User: The Cds6 C-terminal domain-containing protein from Comamonas aquatica presents a site where acidic and basic side chains lie beside aromatic rings. How can an 87-residue minibinder satisfy the charges while covering the rings?

Target: MVEKADKTEKAKDAPSAHQQAVDAVEKAVLAWAKAWEQQNINAYYAAYSPRFDPQGGTLAAWKQERKDRIVGRDAITVAVRNLKVTLDGDKAAASFQQYYASGSYKATTRKTLRMQREGSQWRIVREETGR

Starting binder: GLSEKELIKLAKEVVEAAAKNRDDKAAIRALSRLLELVKKEQKAYRAFAYYLQKGKSRLSKKVYREVVKGVPDELFNVTEEEVRRMQ

Modelled complex:
């Protein structure tokens, strides 16, 4: 019977619950950046919680503005660099250096995505630029 | 060429004029010509993004959507305080 050995090996090699959550947050941040770079507005919105705080105005107005700025433009690069995840229960902070390029314009900014676990997914509830 | 300060003033004026212009093609042409000038001066480019977004509700949707494509998305994080310090 190899069932015992496979189960024991799987249990010893399995990531901790903490590491699994970190990995899930990292994947969500990378998916967010990829959706933006690909101008895929539905995938972009899917990264955000229905409870996202746009820090002014309504969520509907924010969605329309993001669509107007993201879709149908020249190719851009969005890269996530030096990503650091801090967990607090069902909340996370993902901090990184965001590289953005569009034509000859290039900028690196520090960004923090405040995220919350909603079911099986981590979604953005607040977006902060700088420190 | 225009100075950076002159370009910032022009960005405000051209957006305001485009908001009053019922000819979308003419408004797009004016804003696009200005966009080519402001691209060369980082503060003027950021000021243009600020005035474009501030004037969005007064511009036709067609004009806004066409012109905003020429503005790097990251420039729209500019604040009113930041623009005042440029002037």
């Amino acid at each position: 019977m190899v069932e015992k050995a496979d189960k024991t090996e799987k249990a010893k090699d399995a990531p901790s619950a903490h590491q699994q959550a970190v990995d899930a947050v990292e994947k969500a941040v990378l998916a967010w950046a990829k959706a933006w770079e690909q101008q895929n507005i539905n995938a972009y919105y899917a990264a955000y919680s229905p409870r996202f705080d746009p820090q002014g105005g309504t969520l509907a107005a924010w969605k329309q503005e993001r669509k107007d700025r993201i879709v149908g433009r020249d190719a851009i690069t969005v890269a996530v660099r030096n990503l650091k995840v801090t967990l607090d229960g069902d909340k996370a902070a993902a901090s990184f250096q965001q590289y953005y390029a569009s034509g000859s314009y290039k900028a690196t900014t520090r960004k923090t995505l405040r995220m919350q676990r909603e079911g099986s997914q981590w979604r953005i509830v607040r977006e902060e630029t700088g420190r | 060429g225009l100075s950076e300060k002159e370009l910032i003033k022009l960005a405000k004026e051209v957006v305001e004029a485009a908001a009053k212009n019922r000819d979308d093609k003419a408004a797009i042409r004016a804003l696009s010509r200005l966009l080519e000038l402001v691209k060369k001066e980082q503060k003027a480019y950021r000021a243009f993004a600020y005035y474009l977004q501030k004037g969005k509700s007064r511009l036709s949707k067609k004009v806004y959507r066409e012109v905003v494509k020429g503005v790097p998305d990251e420039l729209f994080n500019v604040t009113e305080e930041e623009v005042r310090r440029m002037q």

Reply: The structures and outcomes here are all model predictions, untested by experiment. Initially, binder helices 3 and 4 meet the target's charged Glu65, Asp68 and Arg69, and the following loop reaches target Trp36, Tyr100 and Tyr105.

User: Does p.Val68Ile make a worse binder than the starting design?

Reply: No, it is predicted to bind better and becomes the running best. In helix 4, valine only grazes target Asp68, Arg69 and Arg73. Isoleucine rests against the first two and makes a backbone hydrogen bond to the third, so its extra carbon probably fills a gap.

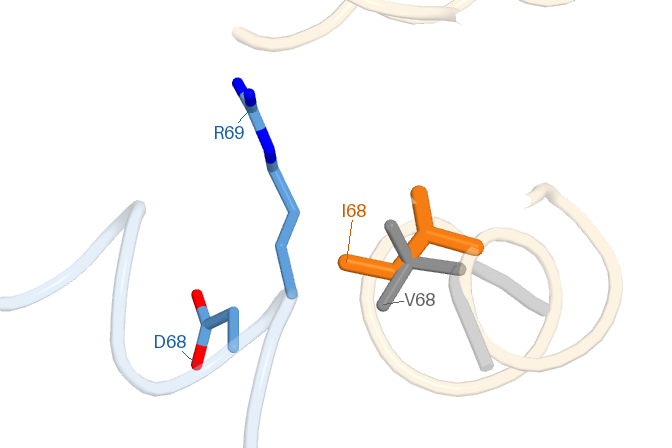
The p.Val68Ile replacement beside target Asp68 and Arg69, with the old side chain gray, the new one orange and target residues blue. Dashes in these pictures mark polar contacts in a single prediction; the text follows the consensus of the predictions, so the two can differ.

User: Does p.Gln42Lys + p.Lys56Gln hold the target more firmly than the running best?

Reply: No, less firmly, by prediction. Both sit in helix 3. Position 42 loses its faint touch on target Tyr105, while position 56 trades a salt bridge with target Glu65 for a hydrogen bond. Losing that charge pair may matter, but the replacements aren't separated.

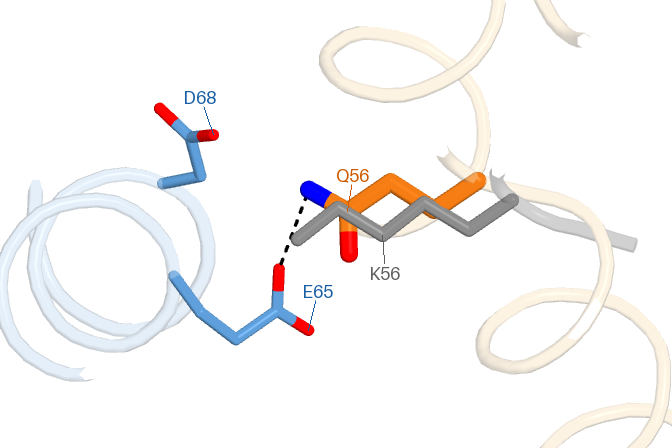
The p.Lys56Gln replacement near target Glu65 and Asp68.

User: With p.Leu75Tyr, would binding suffer?

Reply: Yes, predicted binding suffers greatly. This loop leucine lies against target Tyr105, and the mutant cannot be placed reliably. A bulky ring may not fit there.

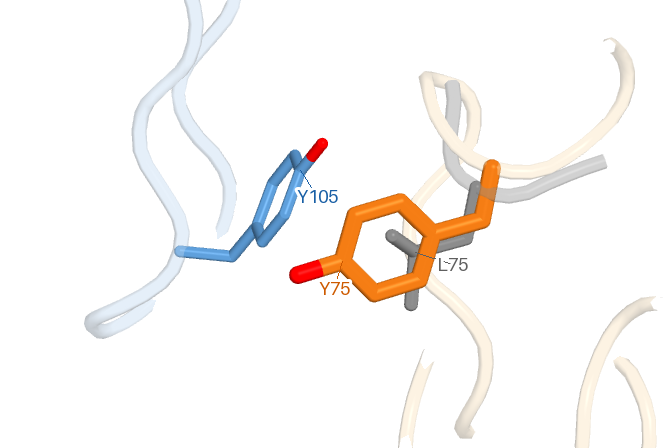
The p.Leu75Tyr mutant laid onto the earlier pose, beside target Tyr105.

User: Would p.Leu35Ile + p.Tyr45Trp help or hurt?

Reply: It is expected to help, and both replacements carry forward. Position 35, in helix 2, has no lasting target contact either way. In helix 3, Trp45 reaches target Tyr105, which tyrosine did not steadily touch, though binder Gln53 and Pro72 lose some contacts. The larger ring plausibly adds packing, but neither replacement can take sole credit.

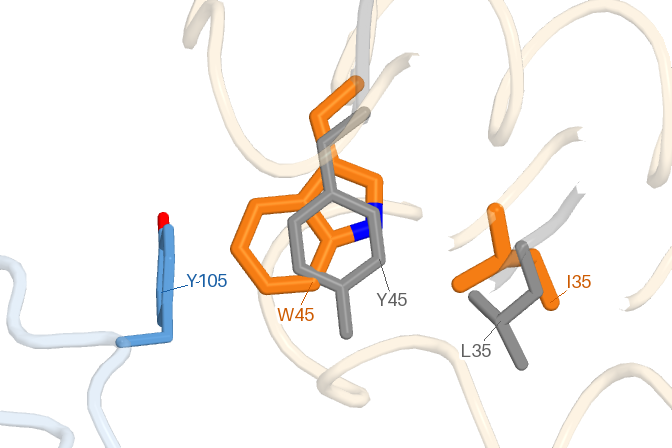
The p.Leu35Ile + p.Tyr45Trp replacements, with target Tyr105.

User: Does p.Arg65Ser + p.Phe76Gln cost any binding?

Reply: Yes, modelled binding drops. In helix 4, Arg65 forms a salt bridge with target Asp68, while the loop's Phe76 leans on target Arg69. Serine and glutamine hardly reach those partners, and either loss could contribute.

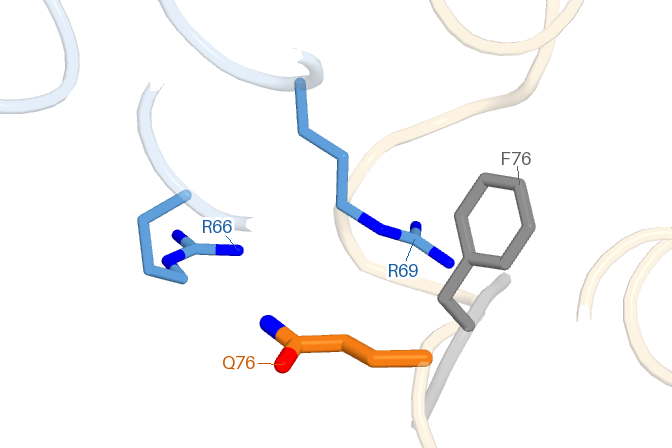
The p.Phe76Gln replacement near target Arg66 and Arg69.

User: Is the binder worse after p.Tyr64Arg?

Reply: Yes, it is predicted to be far worse. Tyr64, in helix 4, both touches and hydrogen-bonds to target Glu65. Arginine might seem a natural partner for that acid, yet no dependable bound arrangement emerges, suggesting that charge cannot substitute for the ring's fit.

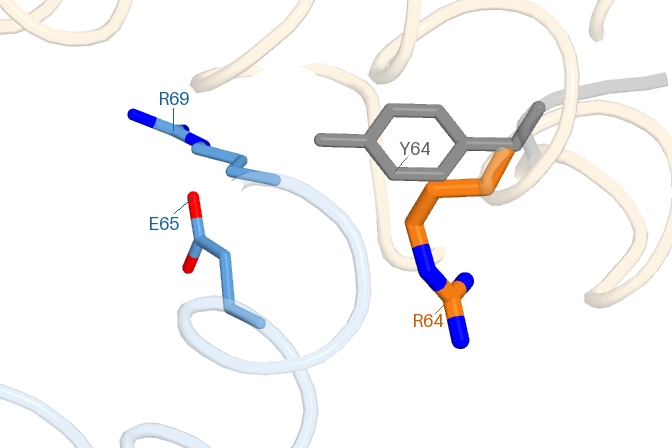
The p.Tyr64Arg replacement near target Glu65 and Arg69.

User: Does p.Pro72Phe leave the target more firmly bound?

Reply: No, much less firmly in the model. The loop's Pro72 sits against target Tyr105, and the mutant's placement is uncertain. Proline restricts the backbone, so phenylalanine may both loosen and crowd the loop.

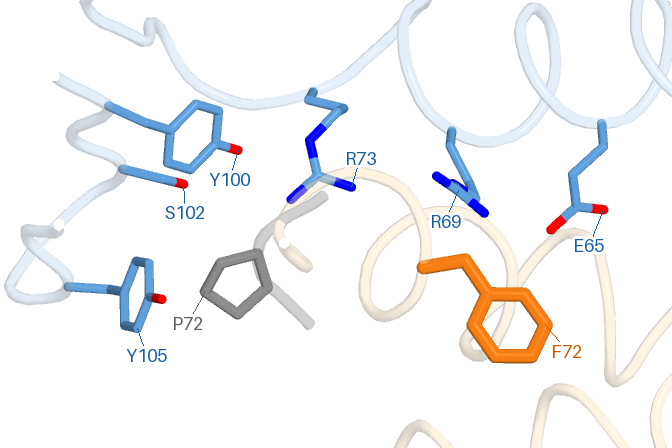
The p.Pro72Phe mutant laid onto the earlier pose, near target Arg69, Tyr100 and Tyr105.

User: Would binding suffer with p.Phe76Met?

Reply: Yes, severely, according to the prediction. Phe76 covers target Arg69, whereas the methionine mutant finds no convincing pose. A flat aromatic face probably suits arginine better than a flexible chain does.

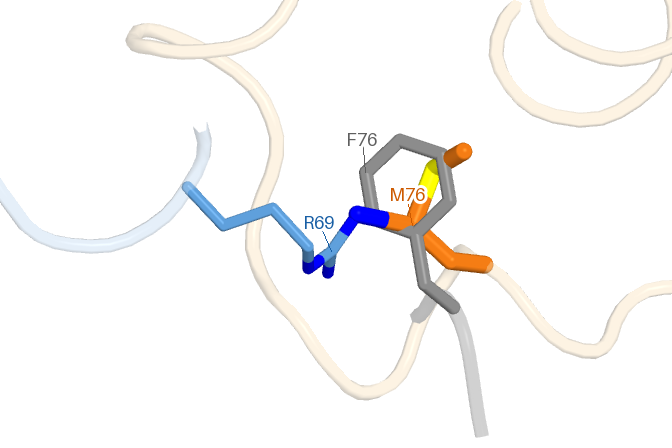
The p.Phe76Met replacement beside target Arg69.

User: Does p.Asp73Leu + p.Glu74Ser help or hurt?

Reply: It hurts predicted binding badly. In the loop, Asp73 forms salt bridges with target Arg66 and Arg69 and a hydrogen bond to Trp36. Binder Glu74 lies against target Trp36 and Tyr100 and hydrogen-bonds to Gln98. Without both acids there is no trustworthy pose, perhaps because this network anchors the loop.

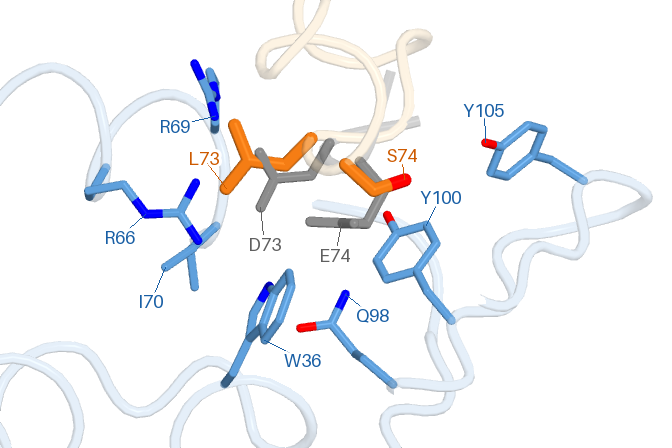
The p.Asp73Leu + p.Glu74Ser mutant laid onto the earlier pose, near target Trp36, Arg66, Arg69 and Gln98.

User: Is there a cost to p.Ile68Tyr?

Reply: Yes, a large computed loss of binding. Tyrosine still meets target Asp68 and Arg69, but hydrogen-bonds to the Arg69 backbone while the bond to Arg73 disappears. Binder Tyr64 also stops packing against target Glu65. The ring may displace helix 4, though these changes hardly explain so large a loss.

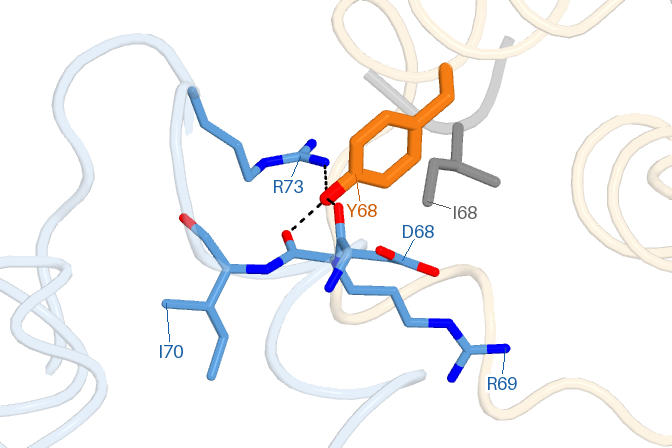
The p.Ile68Tyr replacement near target Asp68, Arg69 and Arg73.

User: Is the binder any worse with p.Lys56Arg?

Reply: No, it is predicted to bind about the same, so Lys56 stays. Arginine keeps the salt bridge to target Glu65 and adds some packing. Positive charge seems to be what counts.

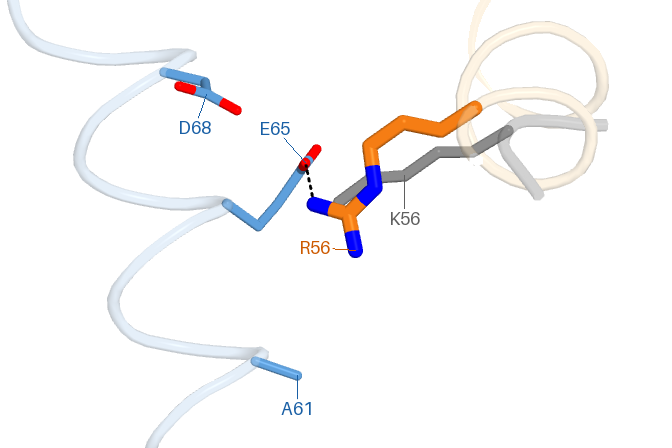
The p.Lys56Arg replacement near target Ala61, Glu65 and Asp68.

User: Is the target held more firmly after p.Arg65Ser + p.Leu75Ile?

Reply: No, the expected hold is far weaker. Serine gives up the salt bridge to target Asp68, and binder Ile68 loses that partner too. Ile75 still touches target Tyr105, although branching near the backbone could strain the loop. Either replacement may be responsible.

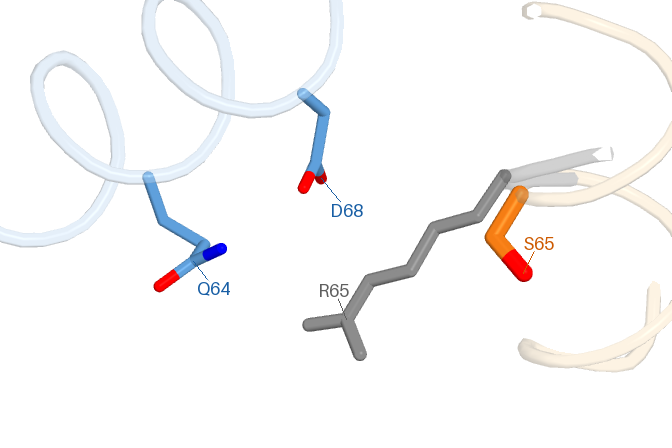
The p.Arg65Ser replacement near target Gln64 and Asp68.

User: If p.Tyr64Val were made, would binding suffer?

Reply: Yes, modelled binding suffers. Valine loses tyrosine's hydrogen bond and packing with target Glu65, presumably being too short and lacking a hydroxyl. Binder Arg65 and Ile68 also stop packing against target Asp68, hinting that Tyr64 helps seat the helix.

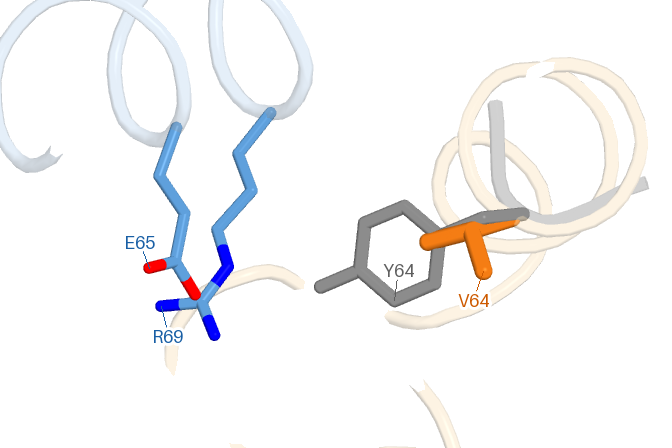
The p.Tyr64Val replacement near target Glu65 and Arg69.

User: Would p.Leu75Ala help or hurt the interaction?

Reply: It is predicted to help, and joins the running best. Alanine keeps leucine's contact with target Tyr105. Binder Arg46 now reaches that ring too, and binder Gln42 hydrogen-bonds to the backbone of target Lys106. The smaller side chain may let helix 3 approach.

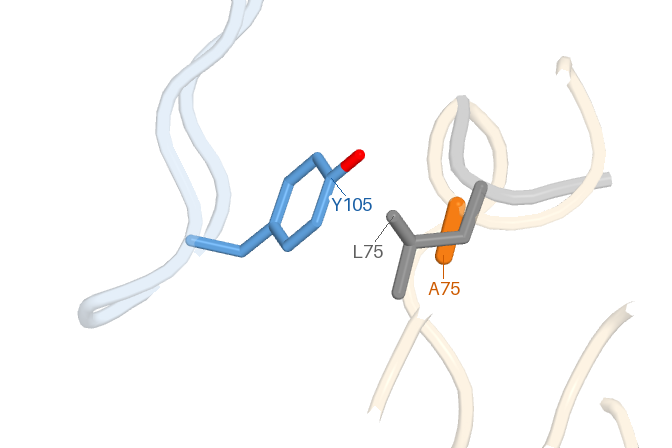
The p.Leu75Ala replacement beside target Tyr105.

User: Does p.Ile68Val + p.Asp73Leu cost anything?

Reply: Yes, a great deal of predicted binding. Valine retains target Arg69 but loses Asp68. Leucine nestles against target Trp36, Arg69 and Ile70 without aspartate's salt bridges, and binder Val71 loses its backbone hydrogen bond to target Arg73.

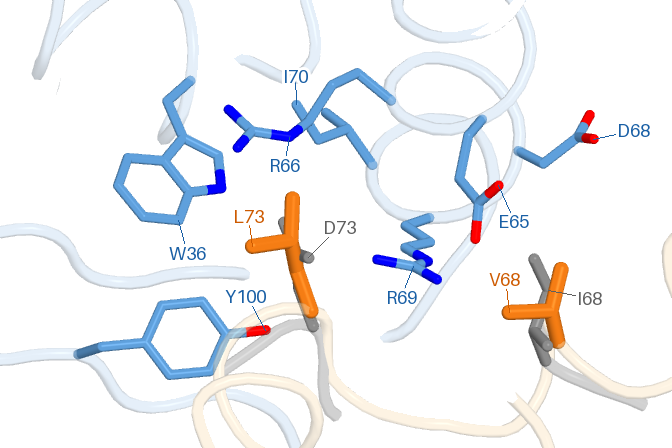
The p.Ile68Val + p.Asp73Leu replacements near target Trp36, Arg66, Asp68 and Arg69.

User: Does p.Asp73Asn + p.Phe76Ser make a worse binder?

Reply: Yes, it is computed to bind worse. Asparagine resembles aspartate in shape but is neutral, and keeps only packing against target Arg69. Ser76 hydrogen-bonds to that arginine in place of the ring contact. Both the charge and the ring may be missed.

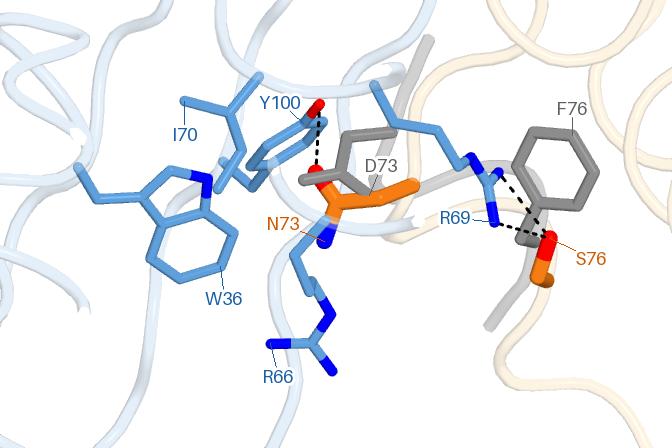
The p.Asp73Asn + p.Phe76Ser replacements near target Trp36, Arg66 and Arg69.

User: Does p.Asp73Leu alone give a firmer hold?

Reply: No, a weaker one is predicted. Leucine touches target Trp36, Arg69, Ile70 and Tyr100, but this apparently cannot repay the lost salt bridges and hydrogen bond to Trp36. The drop is smaller than with p.Ile68Val alongside, again supporting isoleucine at binder position 68.

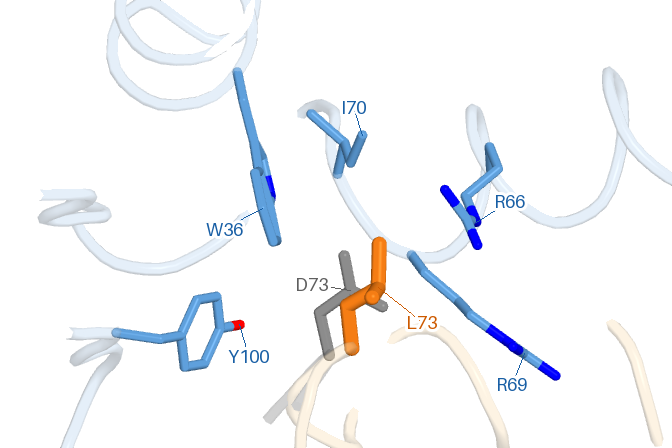
The p.Asp73Leu replacement among target Trp36, Arg66, Arg69, Ile70 and Tyr100.

User: Would binding suffer from p.Gln42His?

Reply: No, it is expected to hold steady, and Gln42 stays. Histidine preserves the contact with target Tyr105 but drops the hydrogen bond to the Lys106 backbone, suggesting that this bond adds little.

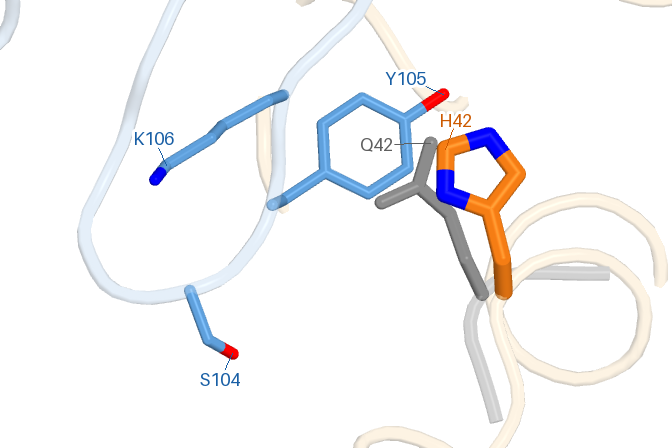
The p.Gln42His replacement near target Ser104, Tyr105 and Lys106.

User: Which design is best overall, and what does this target want?

Reply: The best carries p.Leu35Ile + p.Tyr45Trp + p.Val68Ile + p.Leu75Ala. It is predicted to bind far better than the start, with a confidently modelled interface.

Final binder: GLSEKELIKLAKEVVEAAAKNRDDKAAIRALSRLIELVKKEQKAWRAFAYYLQKGKSRLSKKVYREVIKGVPDEAFNVTEEEVRRMQ

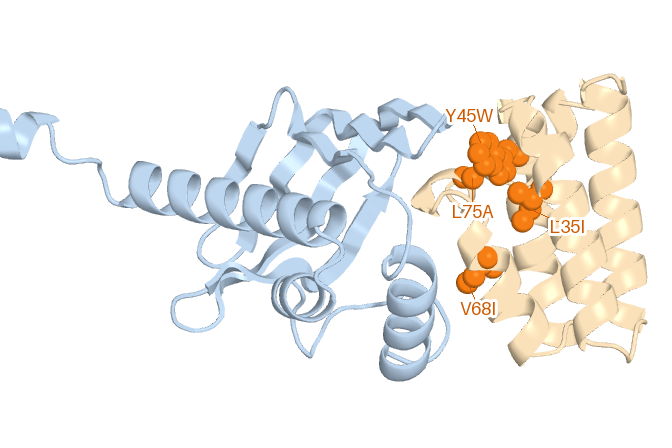
The whole final complex, with the target pale blue, the binder pale orange and side chains that differ from the start as orange spheres.

Along the target's charged helix, the predictions favor a binder with lysine or arginine at 56 and tyrosine at 64, both facing target Glu65, and isoleucine at 68, where valine seems too small and tyrosine too large. Binder Arg65 opposite target Asp68 also looks useful, though it is only ever replaced in pairs.

In the binder's loop, they favor Pro72, an aspartate at 73 to pair with target Arg66 and Arg69, and an aromatic Phe76 against the latter. Binder Glu74 is well connected, but its own contribution is not isolated. Around target Tyr105, they favor a small alanine at binder position 75 and tryptophan at 45, the latter seen only together with Ile35. They disfavor removing the binder's paired charges, giving up its rings at 64 or 76, and adding bulky rings at 68, 72 or 75.